# Designing a minibinder against a UPF0033 domain-containing protein

The target was a UPF0033 domain-containing protein from Alphaproteobacteria.

Target sequence: MQKKIMNIINLSGEVCPMTFVKTRLAIEKINYGERIKVIFDSSEAEVNVPRSLKELNHKIIEINKLDQNNFYIIIEK

Starting binder: MSIFEKIEKKMRFLRQLYNYVEKELEDEDDEDDEETREEIDVSIDYMEEMLRMMRRMLRREGPSKEAKRFDKKINKFDKLLDKIKKKVKN

Here is the predicted structure of the unmutated complex.
């Protein structure tokens, strides 16, 4: 049973705390077991968002660079 | 990093989030879009959840001078959070 990414959310241009706030809101809108992909371009989000997701017991499926300035996180609720 | 250092860093982030919520609530734009309202709601829920988490961390650590100091900080922030929660619910 392969899980589908429900939404791709681009938060490039957002800064703390909005990167976290918008990520949290996106997670609230999906069901448990569903996945979203969120794109960031800030170094603070690269640290703060994964840490905060772990504190909330959400699963981080993947974190990878998209290019020099951008990365994404695939999150499962 | 020690539990107290973890709590200190989290408190700094929560203060940023509190400032965001406080600013949005003072904005006189009555046509606040639904997304902004939802962002405020999730921010408050997160702050409450993190207060509970930090209290659990302190209970697991046990009594100490540092634990009492951070317990006071958490209680002070909880009171601030209560004030803005009343603004949102009304």
């Amino acid at each position: 049973m392969q899980k589908k990414i429900m939404n791709i959310i681009n938060l490039s241009g957002e800064v703390c705390p909005m990167t976290f706030v918008k990520t949290r809101l996106a997670i609230e809108k999906i069901n448990y077991g569903e996945r979203i992909k969120v794109i960031f371009d800030s170094s603070e989000a690269e640290v703060n968002v994964p840490r905060s997701l772990k504190e909330l017991n959400h699963k981080i499926i993947e974190i990878n660079k998209l290019d020099q300035n951008n990365f994404y996180i695939i999150i499962e609720k | 990093m020690s539990i107290f250092e973890k709590i200190e860093k989290k408190m700094r982030f929560l203060r940023q989030l509190y400032n965001y919520v406080e600013k949005e609530l003072e904005d006189e734009d009555d046509e606040d879009d639904e997304e902004t309202r939802e962002e405020i709601d999730v921010s408050i829920d997160y702050m409450e959840e993190m207060l509970r988490m930090m209290r659990r961390m302190l209970r697991r650590e046990g009594p100490s001078k540092e634990a009492k100091r951070f317990d006071k900080k958490i209680n002070k922030f909880d009171k601030l959070l209560d004030k803005i929660k009343k603004k949102v619910k009304n």

All structures and binding outcomes here were predicted computationally, not measured in an experiment.

## Round 1: K6R/L17I/Y20W

On the binder's first helix, Lys6 had no steady contact, Leu17 packed on target Pro17, and Tyr20 on target Met18. When K6R/L17I/Y20W was introduced, the predicted complex was much tighter, and this became the running best.

Arg6 remained unengaged, Ile17 kept the proline contact, and Trp20 reached both Pro17 and Met18 of the target. The larger ring plausibly covered more of this nonpolar patch, though its contribution was not isolated.

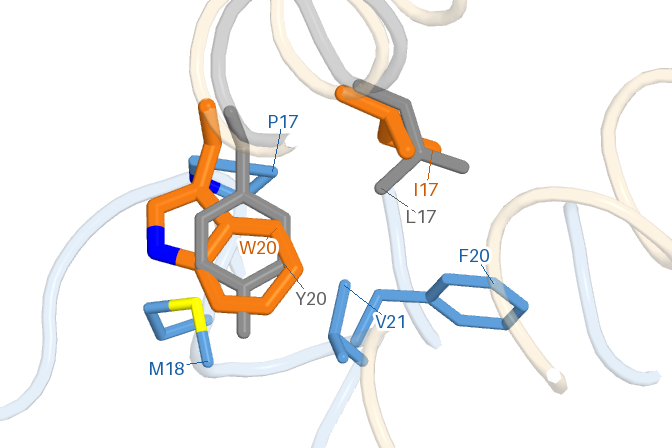
Y20W and L17I near target Pro17, Met18, Phe20 and Val21, with old side chains gray, new ones orange and target residues blue. In every panel, a dashed line is a polar contact in that particular model; a bond that most other predictions lack is treated as absent in the text.

## Round 2: K10L/Q16M/D45R

Binder Lys10 paired with target Glu55, hydrogen-bonded to Ser52 and sat near the like-charged Arg51. Binder Gln16 touched target Cys16, while Asp45, on the second helix, grazed target Arg24. Relative to the running best, the variant was predicted to bind far worse and was dropped.

Leu10 packed on target Glu55, Met16 stayed on Cys16, and Arg45 formed a salt bridge with Glu28. Binder Arg6 took over the Glu55 pairing, while Tyr46 lost its hydrogen bond there. These trades did not clearly explain so large a loss.

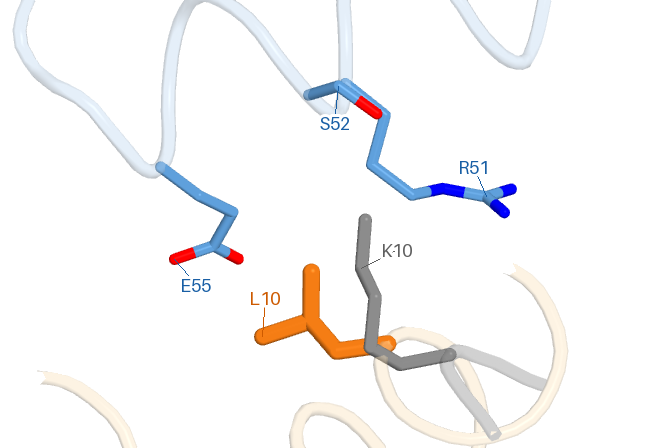
K10L near target Arg51, Ser52 and Glu55.

## Round 3: F13I/I17E/M53P

Binder Phe13 lay against target Cys16, Phe20 and Asn48, Ile17 against Pro17, and Met53 against Glu55. The variant was expected to lose much of its affinity and was discarded.

No reliable bound arrangement emerged. A charge on a nonpolar patch and a proline in a helix were both plausible causes.

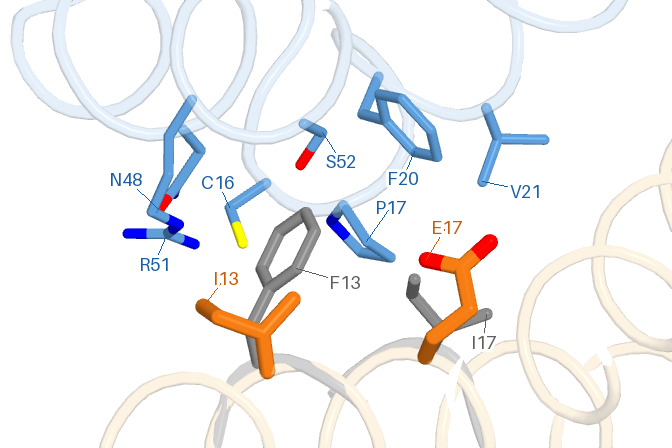
F13I and I17E overlaid on the earlier design's pose, near target Cys16, Pro17, Phe20 and Asn48.

## Round 4: F13M/E38K/E49D

Alongside Phe13, this round changed binder Glu38, which touched target Leu25 and paired with Lys29, and binder Glu49, which touched target Leu56. For this trio, predicted binding was much lower, so the running best stood.

Met13 retained only target Phe20, Lys38 kept Leu25 but lost the salt bridge, and Asp49 added one with Arg24. Placing a positive charge near target Lys29 may have contributed.

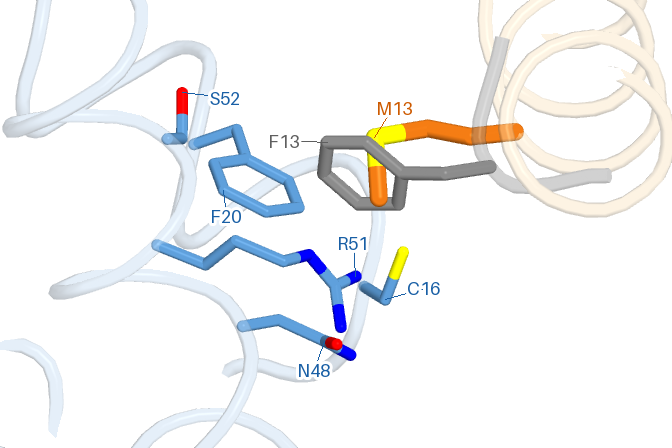
F13M near target Cys16, Phe20 and Asn48.

## Round 5: K9F/Y46S

Binder Lys9 had no steady partner. Binder Tyr46 packed on target Phe20, Ser52 and Leu56, hydrogen-bonding to Ser52 and Glu55. Predicted binding after K9F/Y46S remained comparable, and the pair was not kept.

Phe9 only brushed target Arg51, while Ser46 touched Phe20 and hydrogen-bonded to Arg24. The tyrosine's many contacts were apparently replaceable.

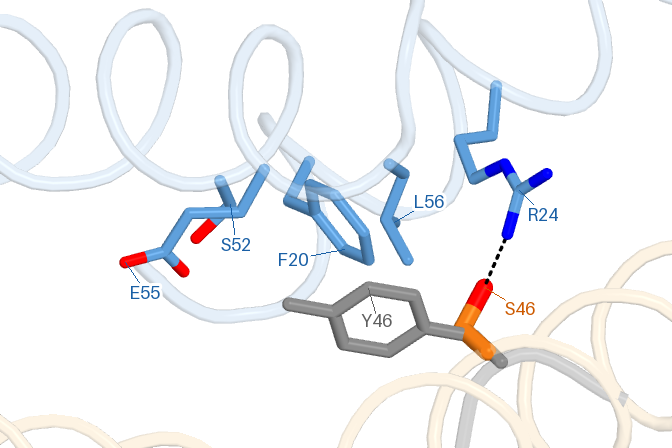
Y46S near target Phe20, Arg24, Ser52, Glu55 and Leu56.

## Round 6: K10L/F13L

Binder Lys10 still faced target Arg51, Ser52 and Glu55, and Phe13 still touched Cys16, Phe20 and Asn48. This pair was flagged as a predicted affinity gain and became the running best.

Leu10 packed on target Glu55 and Leu56, Leu13 on Phe20, and binder Arg6 paired with Glu55. The leucines may have supplied a better nonpolar fit while arginine handled the charge. K10L had also appeared in round 2, so its companions evidently mattered.

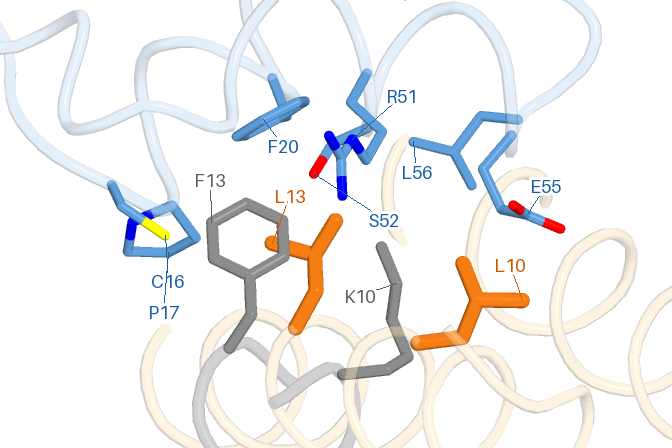
F13L and K10L near target Phe20, Arg51, Ser52, Glu55 and Leu56.

## Round 7: E39D/E49Y

Binder Glu39 touched target Val21 and paired with Lys22, while binder Glu49 now paired with target Arg24. When both changes were introduced, the modelled complex was far weaker, and they were dropped.

The binder had no dependable placement. Aspartate shortened the reach at 39, and tyrosine removed the charge at 49. Either could have mattered.

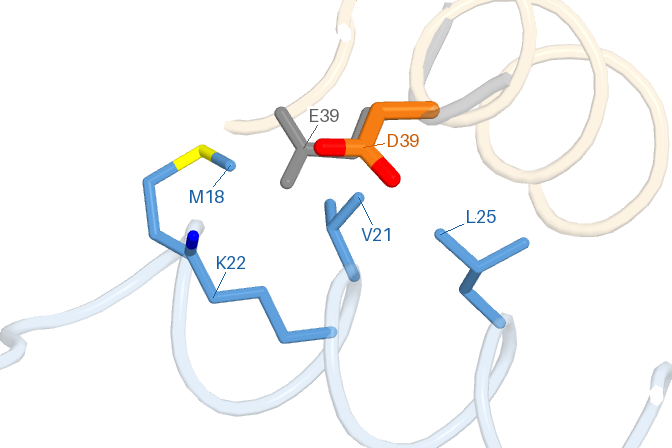
E39D overlaid on the earlier design's pose, near target Met18, Val21, Lys22 and Leu25.

## Round 8: E38Y/S43G/Y46W

Binder Glu38 contacted target Leu25 and Lys29, and Ser43 grazed Val21. Binder Tyr46 now touched target Phe20, Arg24 and Leu56 and hydrogen-bonded to His58. Against the running best, this variant was predicted to bind far worse and was set aside.

Its position on the target was uncertain. Tryptophan may have crowded the interface, or glycine may have loosened the second helix.

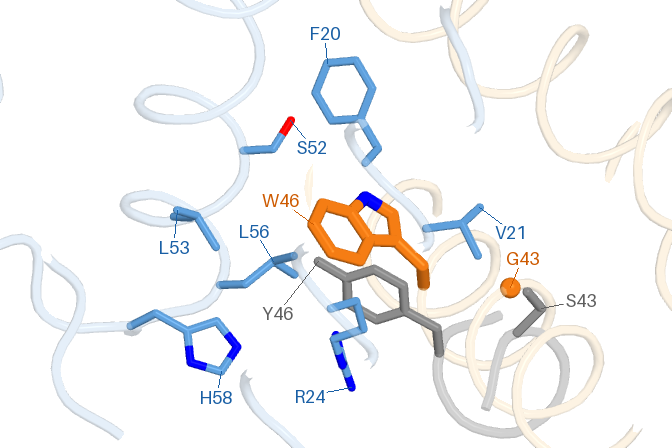
Y46W and S43G near target Phe20, Val21, Arg24, Leu56 and His58.

## Round 9: R6Q/E39A

Binder Arg6 formed a salt bridge with target Glu55, and binder Glu39 with target Lys22, also touching Val21. The variant was expected to lose affinity heavily and was not kept.

No credible complex was found. Losing the charge at 6 or the side-chain length at 39 could each have been responsible.

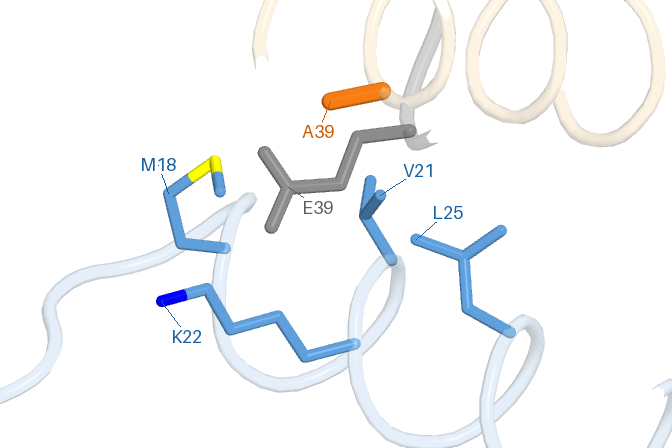
E39A near target Met18, Val21, Lys22 and Leu25.

## Round 10: Q16M/M50N

Binder Gln16 rested on target Pro17, and binder Met50 on target Leu56. For Q16M/M50N, computed binding was far lower, leaving the running best unchanged.

The binding mode was unresolved. Polar asparagine would suit a leucine neighbor poorly, but Q16M, shared with round 2, was also a suspect.

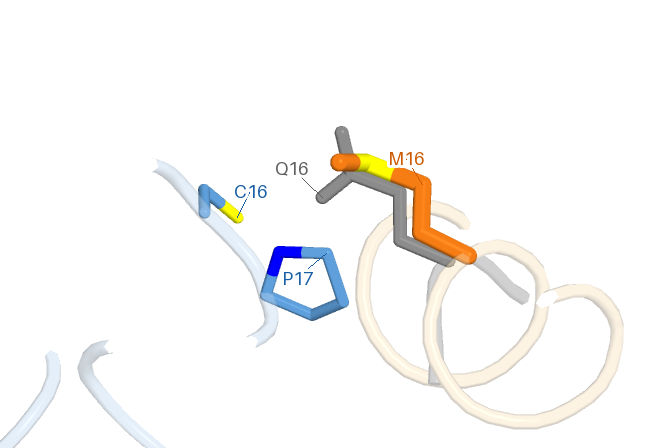
Q16M overlaid on the earlier design's pose, near target Cys16 and Pro17.

## Round 11: I17V/M50F

Binder Ile17 spanned target Pro17 and Val21, while Met50 touched target Leu56. Predicted binding deteriorated sharply after these changes, and neither was retained.

Val17 reached only target Val21. Phe50 touched target Phe20 and Leu56, while binder Leu10 and Tyr46 both lost Leu56. Valine may have been too short, or the rigid ring may have displaced its neighbors.

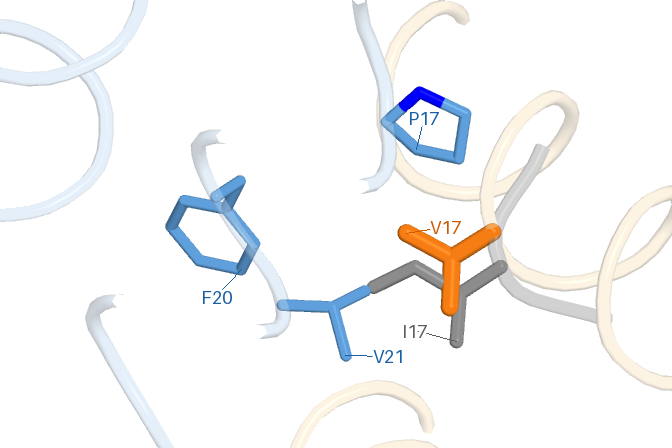
I17V near target Pro17, Phe20 and Val21.

## Round 12: L10Y/L13I/E49K

Binder Leu10 touched target Glu55 and Leu56, Leu13 touched Phe20, and Glu49 paired with Arg24. The trio was flagged as a large predicted affinity loss and discarded.

No trustworthy pose resulted. Lys49 would face the like-charged target Arg24, although the added bulk at 10 or altered branching at 13 could also have hurt.

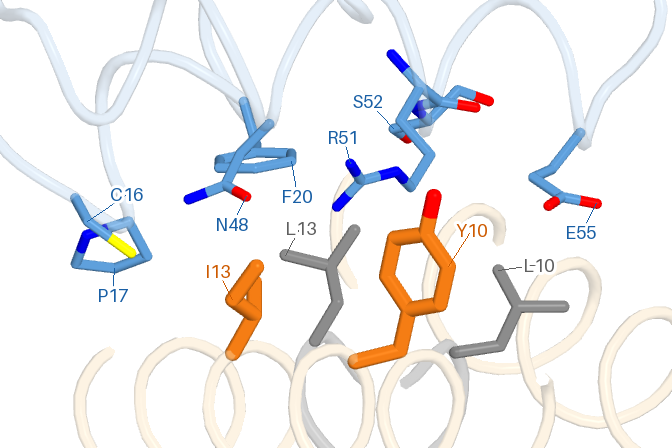
L13I and L10Y near target Phe20, Arg51, Ser52 and Glu55.

## Round 13: M1L/D45A

Binder Met1, at the chain's start, brushed target Arg51, and binder Asp45 sat near the like-charged target Glu28. With both changes introduced, the predicted complex was much weaker, so the running best stayed.

Neither new residue made steady contact. Binder Ile17 lost target Pro17, and Tyr46 lost target Phe20. Removing a repulsion might have seemed helpful, and the contacts did not explain why these peripheral changes cost so much.

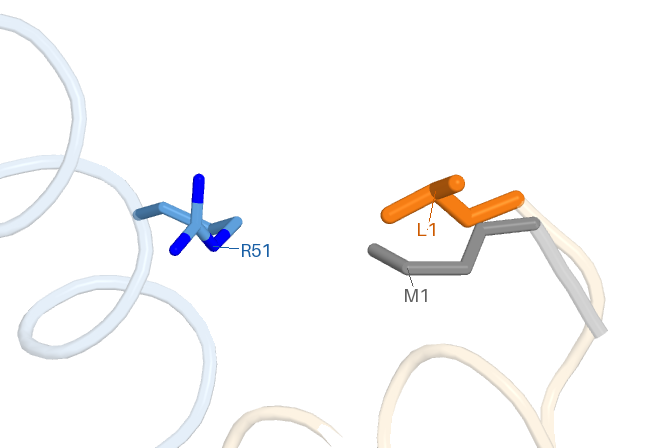
M1L near target Arg51.

## Round 14: K9F/Y46S

Binder Lys9 now sat near the like-charged target Arg51, while Tyr46 contacted target Phe20, Arg24, Leu56 and His58. Relative to the running best, K9F/Y46S was predicted to bind better and was carried forward.

Phe9 packed on target Asn48, Arg51 and Ser52, and Ser46 touched Phe20 and hydrogen-bonded to Arg24. The same pair had been neutral in round 5. The intervening K10L/F13L may have let the ring settle against the target, and here it also replaced a repulsive charge.

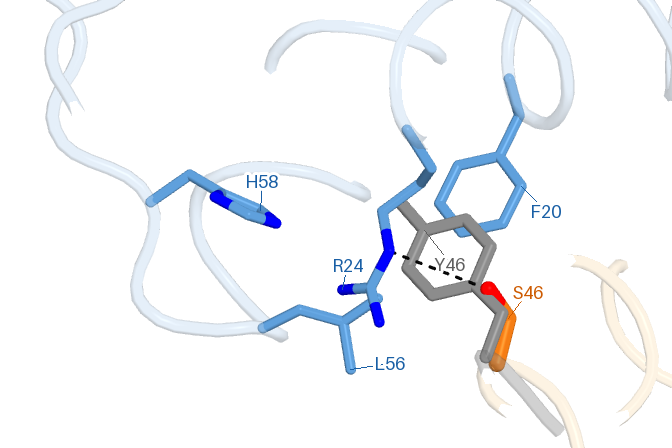
Y46S near target Phe20, Arg24, Leu56 and His58.

## Round 15: E38H/M53T

Binder Glu38 still touched target Leu25 and paired with Lys29, while Met53 grazed target Glu55, Leu56 and Asn57. The variant was expected to roughly keep the affinity of the running best and was not adopted.

His38 retained target Leu25, and Thr53 remained marginal. Binder Glu35 picked up the salt bridge with target Lys29, perhaps compensating.

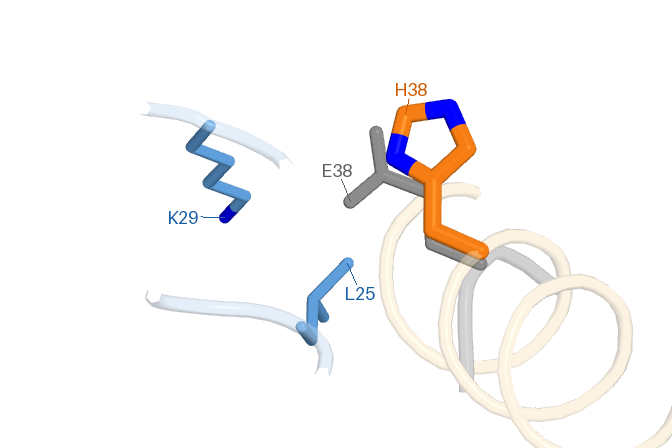
E38H near target Leu25 and Lys29.

## Round 16: F9Y/M50I

Binder Phe9 lay on target Asn48, Arg51 and Ser52, and Met50 on Phe20 and Leu56. For F9Y/M50I, predicted binding was steady, and the running best remained.

Tyr9 hydrogen-bonded to target Ser52 and the Asn48 backbone, while Ile50 kept only Leu56. The new bonds may merely have replaced bonds to water or offset lost packing.

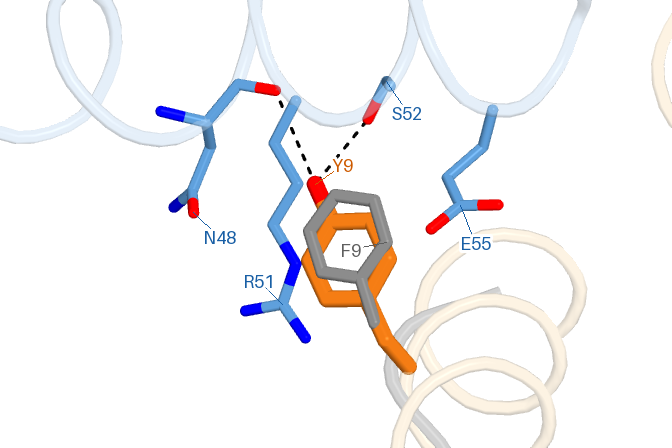
F9Y near target Asn48, Arg51, Ser52 and Glu55.

## Round 17: F9K/R12N/E39M

Binder Phe9 and Arg12 both bordered target Arg51, and Glu39 now packed on target Met18, Val21 and Lys22 without a salt bridge. Predicted binding remained comparable after these changes, which were not kept.

Lys9 packed on target Arg51 despite their like charges, Asn12 made no steady contact, and Met39 preserved the glutamate's packing. Removing one repulsion may have offset adding another, and length seemed more important than charge at 39.

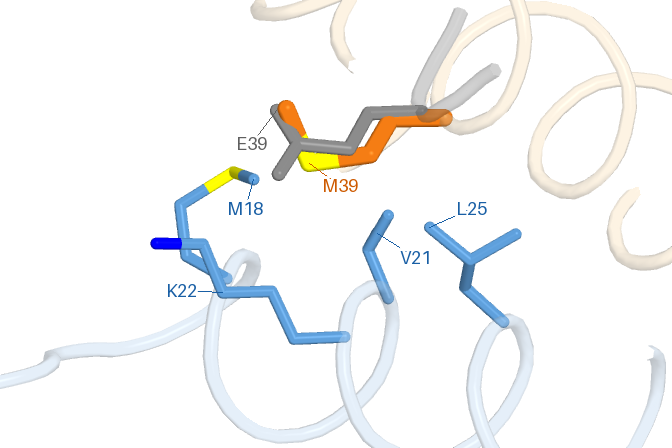
E39M near target Met18, Val21, Lys22 and Leu25.

## The overall best design

The round 14 design was best, carrying K6R/K9F/K10L/F13L/L17I/Y20W/Y46S. It had a confidently modelled interface and was predicted to bind far better than the start.

Final binder: MSIFERIEFLMRLLRQIYNWVEKELEDEDDEDDEETREEIDVSIDSMEEMLRMMRRMLRREGPSKEAKRFDKKINKFDKLLDKIKKKVKN

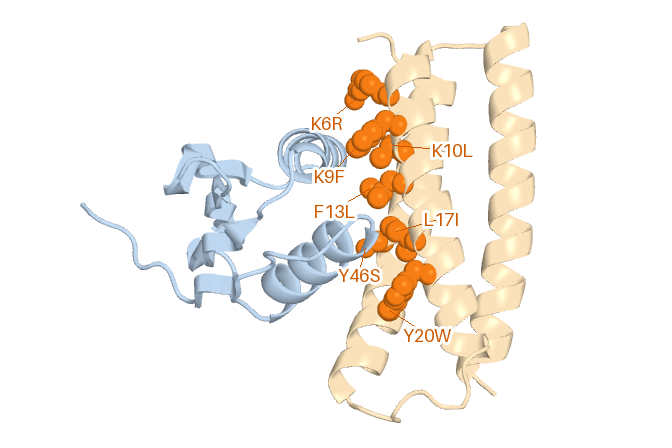
The whole final complex, with the target pale blue, the binder pale orange and side chains that differ from the start as orange spheres.

## What the target wants

Since changes always came in groups, these preferences are inferences. The predictions favored nonpolar coverage of target Pro17, Met18, Phe20, Val21 and Leu56, using binder Leu13, Ile17, Trp20 and either methionine or isoleucine at 50. Near target Arg51 and Glu55, they favored Leu10 together with Arg6, with an aromatic residue at 9 useful but replaceable.

On the binder's second helix, they favored Val42 left against target Arg24 and Leu25, Ser46 and Glu49 facing Arg24, and a long side chain at 39. Position 38 accepted glutamate or histidine, with an acid nearby to meet target Lys29.

The predictions argued against proline or glycine in that helix, lysine at binder 38 or 49, short side chains at 17 or 39, and bulky rings at 10 or 50, and also against tryptophan at 46. Every variant replacing binder Gln16 or Asp45 also fared badly, for unclear reasons. Extra contacts alone did not ensure better predicted binding, and a change's value depended on its neighbors.